# Fitting an antibody to an Asp23/Gls24 family protein

The target, an Asp23/Gls24 family envelope stress response protein from Nocardiopsaceae: MIVVGVRSDTVPRQRMPGVRERPDGRHVRGRDPGGNTDIPGAVIGKIAARAVGEVPGARSSRSRAARTRVSGEVVLLRLRIDVDYPLPVRRVAGAVREHVKSRVERITGKQVNHIDIEISELVR

The starting antibody Fv: VH: QVQLVQSGAEVKKPGASVKVSCKASGYTLTDDEMNWMRQAPGQGLEWMGWILDYIDYAKYADKFQGRVTFTLDTSISTAYMELSRLRSDDTAVYYCARGYPRLDALDYWGQGTLVTVSS VL: DVVMTQSPLSLPVTLGQPASISCRSSQSLELSEGIYSLHWYLQKPGQSPQLLIYKASNRFSGVPDRFSGSGSGTDFTLKISRVEAEDVGVYYCMQRLGSTATFGQGTKLEIK

This is the structural model for those sequences.
Amino acid sequence: MIVVGVRSDTVPRQRMPGVRERPDGRHVRGRDPGGNTDIPGAVIGKIAARAVGEVPGARSSRSRAARTRVSGEVVLLRLRIDVDYPLPVRRVAGAVREHVKSRVERITGKQVNHIDIEISELVR
Amino acid sequence: QVQLVQSGAEVKKPGASVKVSCKASGYTLTDDEMNWMRQAPGQGLEWMGWILDYIDYAKYADKFQGRVTFTLDTSISTAYMELSRLRSDDTAVYYCARGYPRLDALDYWGQGTLVTVSS
Amino acid sequence: DVVMTQSPLSLPVTLGQPASISCRSSQSLELSEGIYSLHWYLQKPGQSPQLLIYKASNRFSGVPDRFSGSGSGTDFTLKISRVEAEDVGVYYCMQRLGSTATFGQGTKLEIK
Repeated sequence: MIVVGVRSDTVPRQRMPGVRERPDGRHVRGRDPGGNTDIPGAVIGKIAARAVGEVPGARSSRSRAARTRVSGEVVLLRLRIDVDYPLPVRRVAGAVREHVKSRVERITGKQVNHIDIEISELVR
Repeated sequence: QVQLVQSGAEVKKPGASVKVSCKASGYTLTDDEMNWMRQAPGQGLEWMGWILDYIDYAKYADKFQGRVTFTLDTSISTAYMELSRLRSDDTAVYYCARGYPRLDALDYWGQGTLVTVSS
Repeated sequence: DVVMTQSPLSLPVTLGQPASISCRSSQSLELSEGIYSLHWYLQKPGQSPQLLIYKASNRFSGVPDRFSGSGSGTDFTLKISRVEAEDVGVYYCMQRLGSTATFGQGTKLEIK
């Protein structure tokens, strides 16, 4: 019921009215005739932020966790991450860079050329 | 104790549709890819596509684009694959499998669902 | 499309002897330096496929150490140091580079 088939820009899209909702808070999507469409930059940021959390000892920062820039088939990322104390920051950041690159490339089919990582917080 | 349990065998006529279910337990369905594969009798594995709930997105292999639809009902931890306009060469065992991000691989598979398409 | 080619397609092996299965892709499977999107599965008779090796060389949990994977770029190998009766089945390589996936044709391992 949610229309999410085609996304081609970086502007976030709101969930559209008229999607059939259920009392239990979840719905069965009926709008996916448009699979295989291009993934918008805002969604790429979401993928990247989730991928950070898949690395042991790393979490996406609470705000501005991922910024994306898409130029054709190339993606540039800037990530703000928190690292668990006392893990070696350089090692965790390296693992984040490697894993985020592989996840974004795998899901989108695009090439990630550059990932900037900012350490926002060391968390005990 | 990740487990994927699929719906039972189906017999369909050409032109019909089939919807195979895959109930997940031991992990959160919304977090990981759910992949679908099939295997015709005596043949190899064929990848059909995947769905990711948290980005509301499905990727279909070109061969199946336009005939297959993946959906999720996260309230009952169940994924679905629907294949329409069935032909006899769609006779196969259909599998769901979890794509685990850190492994980049399909780590747990359902038991398979035989779909037979015959006149 | 990435084409995955396995050889041999049929592999009769004597119990206790080594076995080797080759998988070749039509393009490099490198995700990042030294990391490859190449995975190996075993489908035992009457069963679903099960993961053996992920990212070319890493054994999945519970997989015996007689299984090993190696290779880089476009050429990958699965080795079994000493074949046991429980190793019978069809072995598949799979690539997941980019947003799609492709299996090799399968290699049927049999005890002769």

The site is largely helical. A hydrophobic patch of Val43, Ile47 and Ile107 lies among basic residues, including Lys46, Arg50, Arg103 and Arg106. Antibody residues carry H: or L: for the heavy or light chain and are numbered sequentially along each; target residues have no prefix. All structures and binding outcomes here are computed rather than measured. Each variant is made from, and compared with, the best design so far, called the template.

## CDR-H2 and its partner loops

What follows from H:Tyr57→Ile/H:Lys59→Thr/H:Pro101→Leu/L:Leu31→His, spanning CDR-H2, CDR-H3 and CDR-L1? Predicted affinity falls sharply. H:Ile57 keeps the tyrosine's contact with Ile39 but loses Asn36 and the hydrogen bond to the Thr37 backbone. H:Thr59 also leaves Asn36, and H:Leu101 holds Arg103 but gives up Glu54. L:His31 settles against Ser102, apparently too little compensation, though no single substitution can be blamed.

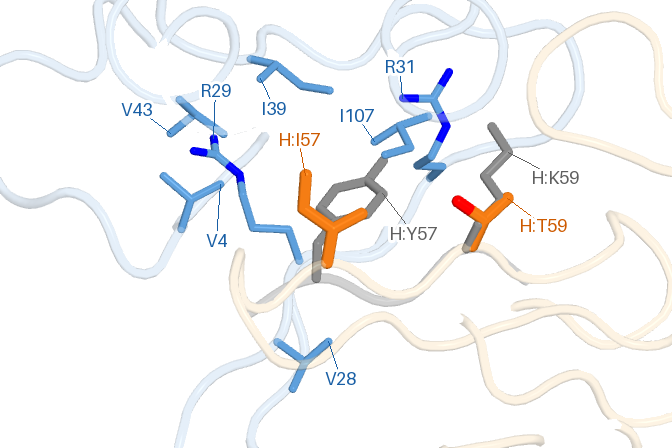
H:Tyr57→Ile/H:Lys59→Thr, with old side chains gray, new ones orange, and target residues including Arg31, Ile39 and Val43 blue. Throughout, dashed lines are the polar contacts of just the one model drawn; the discussion ignores those that don't recur across predictions.

How does H:Trp50→Asp in CDR-H2 fare? It is predicted to destabilize the complex. Tryptophan rests against Ile107, whereas aspartate finds no lasting partner. A small, charged side chain is probably a poor cover for this hydrophobic patch, despite the basic surroundings.

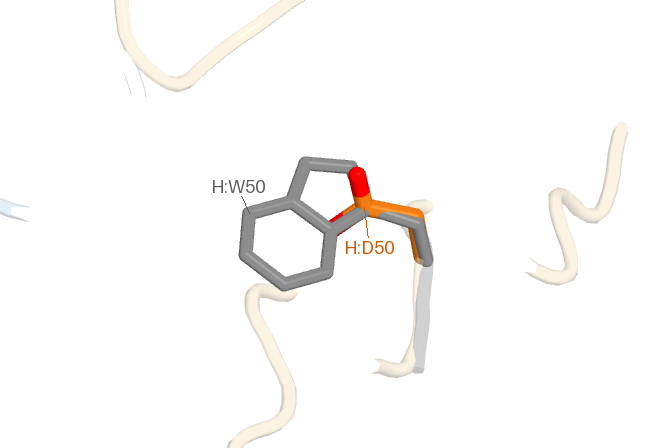
H:Trp50→Asp, with no target residue near enough to draw.

What does L:Leu31→Phe do in CDR-L1? It comes out ahead in the prediction and becomes the template. Leucine only grazes Lys101, Ser102 and Glu105, while phenylalanine lies against Ser102. The pose shifts, bringing L:Ile35 onto Glu98 and breaking the H:Glu33 salt bridge with Arg106. The broad ring may seat the loop better on the helix.

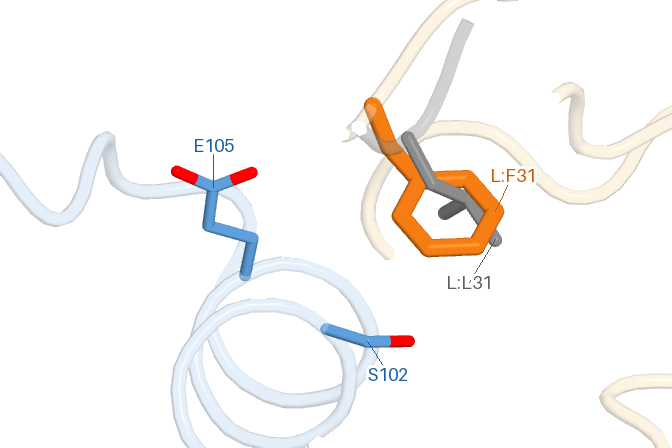
L:Leu31→Phe beside Ser102 and Glu105.

## The heavy-chain loops and the surroundings of Arg106

What comes of H:Leu52→Glu/H:Asp56→Ile/L:Phe31→Asp/L:Arg96→Tyr, in CDR-H2, CDR-L1 and CDR-L3? The set is computed to be strongly unfavorable. No reliable pose emerges, so the new contacts are unknown. In the template, H:Leu52 meets Ile107, L:Phe31 meets Ser102 and L:Arg96 meets Arg106; placing charges at the two hydrophobic positions plausibly contributes to the loss.

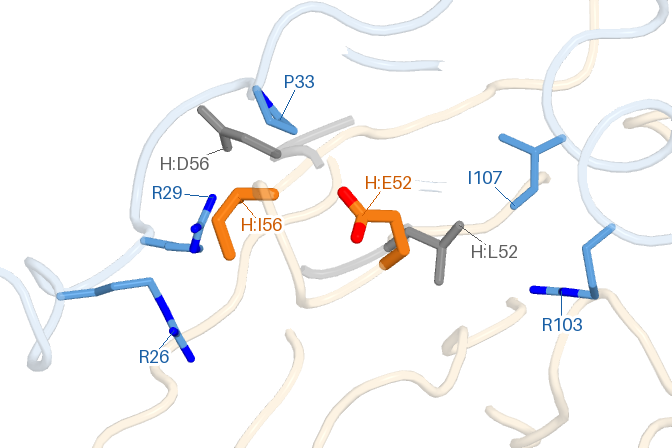
H:Leu52→Glu/H:Asp56→Ile overlaid on the template's pose, near Arg29, Arg103 and Ile107.

Where does H:Asp53→Glu/H:Arg102→Leu/L:Phe31→Leu/L:Arg96→Ser land? It comes out behind in the prediction. Lengthening the CDR-H2 acid accompanies loss of its salt bridge with Arg29. In CDR-H3, H:Leu102 keeps Pro56 and adds His99. L:Ser96 still touches Arg106 but lacks the earlier backbone hydrogen bond, and L:Ile35 leaves Glu98. Any relief from separating two arginines seems to be outweighed.

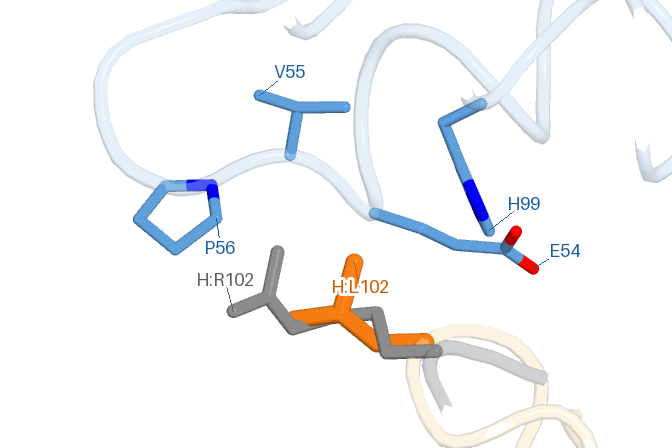
H:Arg102→Leu beside Glu54, Val55, Pro56 and His99.

What about H:Tyr57→Ile alone? Predicted affinity falls. Isoleucine again keeps Ile39 while losing Asn36 and Thr37. It has neither tyrosine's reach nor a side chain capable of hydrogen bonding, which probably matters in this template's arrangement of CDR-H2.

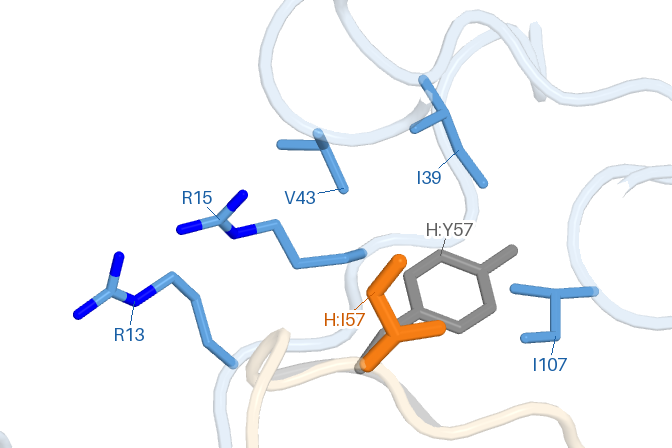
H:Tyr57→Ile near Ile39, Val43 and Ile107.

How does the complex respond to H:Asp53→Glu/H:Arg102→Phe/L:Phe31→Leu/L:Arg96→Ala? These substitutions are predicted to destabilize it greatly. H:Phe102 reaches Pro56 and His99, as leucine does, and the Arg29 salt bridge again disappears. L:Leu31 and L:Ala96 now only brush the target. A looser light-chain fit around Ser102 and Arg106 may explain the size of the drop.

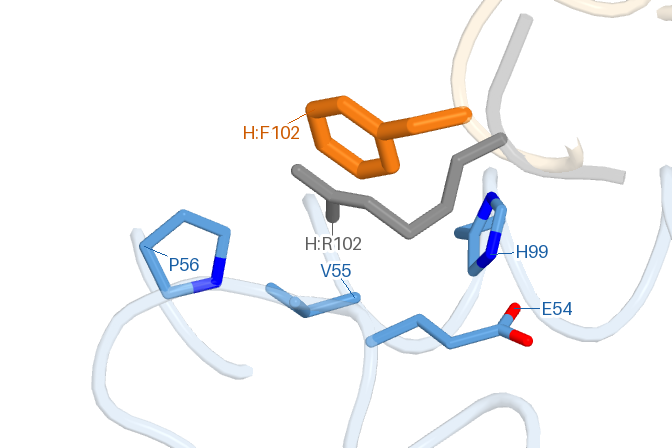
H:Arg102→Phe beside Glu54, Val55, Pro56 and His99.

What is the effect of H:Thr30→Asp/H:Trp50→Gln/L:Ser37→Glu/L:Ser99→Gln? The variant comes out far behind in the prediction. In CDR-L1, L:Glu37 turns a hydrogen bond with Arg106 into a salt bridge. In CDR-L3, L:Gln99 trades a backbone hydrogen bond with Arg106 for a bond to the Ile107 backbone and contact with Thr108 and Gly109. However, neither H:Asp30 in CDR-H1 nor H:Gln50 holds the target. Removing tryptophan from Ile107 is a likely cost, given the earlier aspartate result.

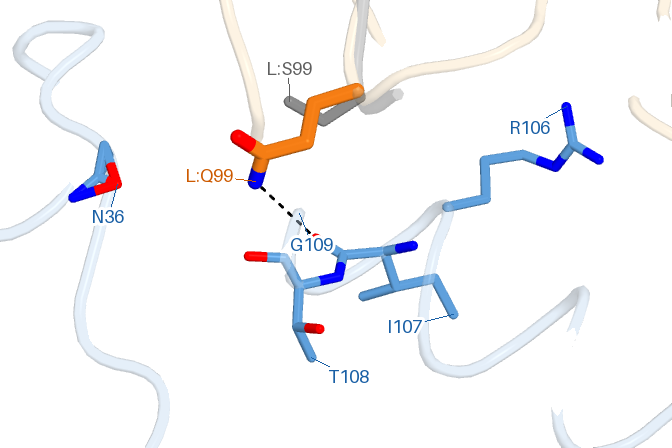
L:Ser99→Gln near Arg106, Ile107, Thr108 and Gly109.

What happens with H:Asp53→Glu/H:Asp104→Ser/L:Ser37→Tyr/L:Arg96→Ser? Predicted affinity falls steeply. Arg106 loses its salt bridge with H:Asp104 in CDR-H3 and its hydrogen bonds with L:Ser37 and L:Arg96, while L:Tyr37 bonds to Ser102 instead. H:Glu53 again misses Arg29. H:Glu33 picks up Arg106, but apparently cannot replace the polar network around that arginine.

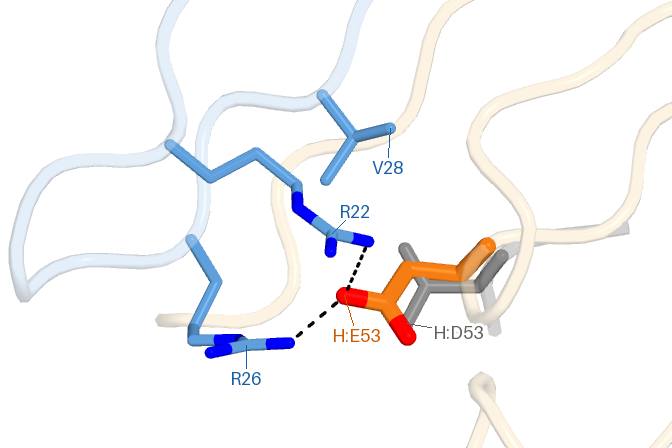
H:Asp53→Glu near Arg22, Arg26 and Val28.

## CDR-L3 and CDR-H2

What does L:Ser99→Trp bring? It is computed to be highly unfavorable. The serine's backbone hydrogen bonds to that of Arg106, but the tryptophan variant cannot be placed with confidence. The large indole may not fit so close to the helix end, although no contacts confirm this.

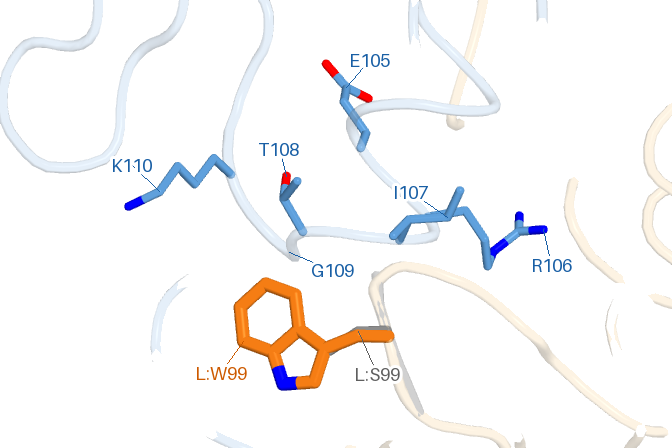
L:Ser99→Trp overlaid on the template's pose, beside the stretch from Glu105 to Lys110.

How does H:Ile55→Val/H:Tyr57→Ile/H:Ala58→Thr/L:Ser99→Pro compare? It is predicted to stabilize the complex, and all four substitutions join L:Phe31 in the template. H:Val55 keeps Val43 and Ile47 and adds Lys46, which H:Tyr54 now also reaches. L:Pro99 gives up the backbone bond with Arg106 and rests on Gly109, while L:Arg96 gains a hydrogen bond to the Arg106 backbone. H:Ile57 only skims the hydrophobic patch, and H:Thr58 has no persistent contact.

Compact side chains may let the loops settle closer to the helices, but the credit belongs to the set. H:Tyr57→Ile, unfavorable alone in the prediction, is either offset or better tolerated in the shifted pose.

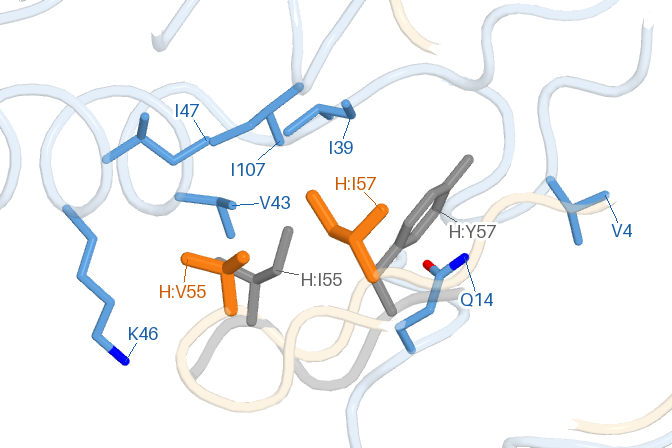
H:Ile55→Val/H:Tyr57→Ile near Ile39, Val43, Lys46, Ile47 and Ile107.

What results from H:Asp53→Ile in CDR-H2? Predicted affinity falls. The aspartate has no regular partner in this template, and isoleucine merely grazes Arg26 and Val28, so local contacts do not explain the result. The cost may be indirect, since the pose shifts and L:Arg96 loses its new bond to the Arg106 backbone.

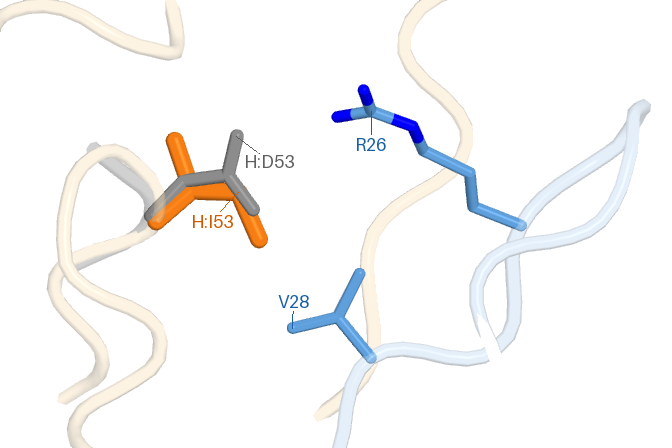
H:Asp53→Ile near Arg26 and Val28.

## The light-chain loops and the hydrophobic patch

Which way does H:Val55→Ile/L:Phe31→Leu/L:Arg96→Gly/L:Pro99→Ser move the design? It comes out far behind in the prediction. H:Ile55 adds contact with Ile107, and L:Ser99 trades Gly109 for its old backbone bond. Yet L:Leu31 loses the ring's packing against Ser102 and Arg106, L:Gly96 keeps only the bond made through its own backbone, and H:Asp104 no longer lies against Arg106. A less complete enclosure of that arginine is a plausible cause.

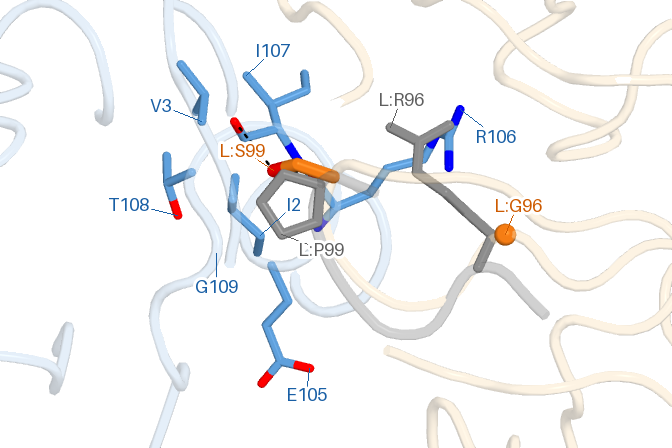
L:Arg96→Gly/L:Pro99→Ser near Arg106, Ile107 and Gly109.

What is predicted for H:Trp50→Val/H:Tyr54→Asp/L:Phe31→Tyr/L:Ser37→Asp? The combination is computed to be very unfavorable, and it yields no dependable pose. It removes the rings that cover Ile107, Lys46 and Arg50, and alters partners of Arg106. Added acids might seem suited to this basic surface, but they probably cannot make up for lost packing.

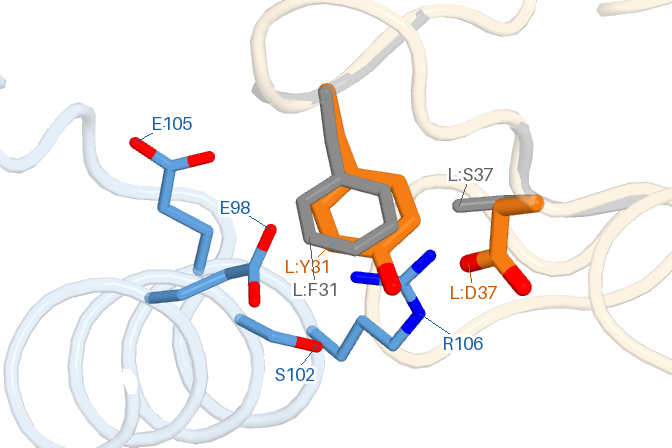
L:Phe31→Tyr/L:Ser37→Asp overlaid on the template's pose, near Glu98, Ser102, Glu105 and Arg106.

## The whole interface

The best design carries H:Ile55→Val/H:Tyr57→Ile/H:Ala58→Thr/L:Leu31→Phe/L:Ser99→Pro. Its predicted affinity is far above that of the starting antibody, and its interface is modelled with confidence.

Its sequence: VH: QVQLVQSGAEVKKPGASVKVSCKASGYTLTDDEMNWMRQAPGQGLEWMGWILDYVDITKYADKFQGRVTFTLDTSISTAYMELSRLRSDDTAVYYCARGYPRLDALDYWGQGTLVTVSS VL: DVVMTQSPLSLPVTLGQPASISCRSSQSLEFSEGIYSLHWYLQKPGQSPQLLIYKASNRFSGVPDRFSGSGSGTDFTLKISRVEAEDVGVYYCMQRLGPTATFGQGTKLEIK

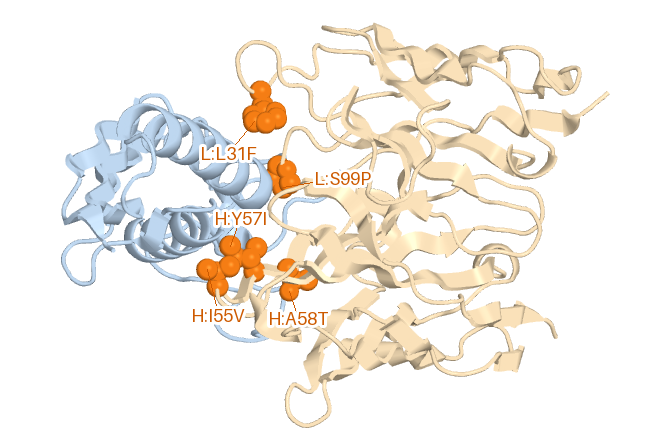
The final complex, with the target pale blue, the antibody pale orange and the substituted side chains as orange spheres.

The predictions favor hydrophobic cover for the helical patch: H:Trp50 and H:Leu52 on Ile107, H:Val55 on Val43, Lys46 and Ile47, and the H:Tyr54 ring along Lys46 and Arg50. Nearby, H:Asp31 pairs with Arg50, while H:Pro101 and H:Arg102 meet Glu54.

They also favor surrounding Arg106 with an acid at H:Asp104, hydrogen bonds from L:Ser37 and L:Arg96, and an aromatic ring at L:Phe31 that also covers Ser102. Compact L:Pro99 sits next to Gly109. Single substitutions support H:Trp50, L:Phe31 and, for less clear reasons, H:Asp53; most other preferences rest on combined changes and modelled contacts.

The predictions argue against replacing hydrophobic contacts with acids merely because the target is basic, putting a bulky ring in place of L:Pro99, or trimming L:Arg96 simply because it lies near another arginine.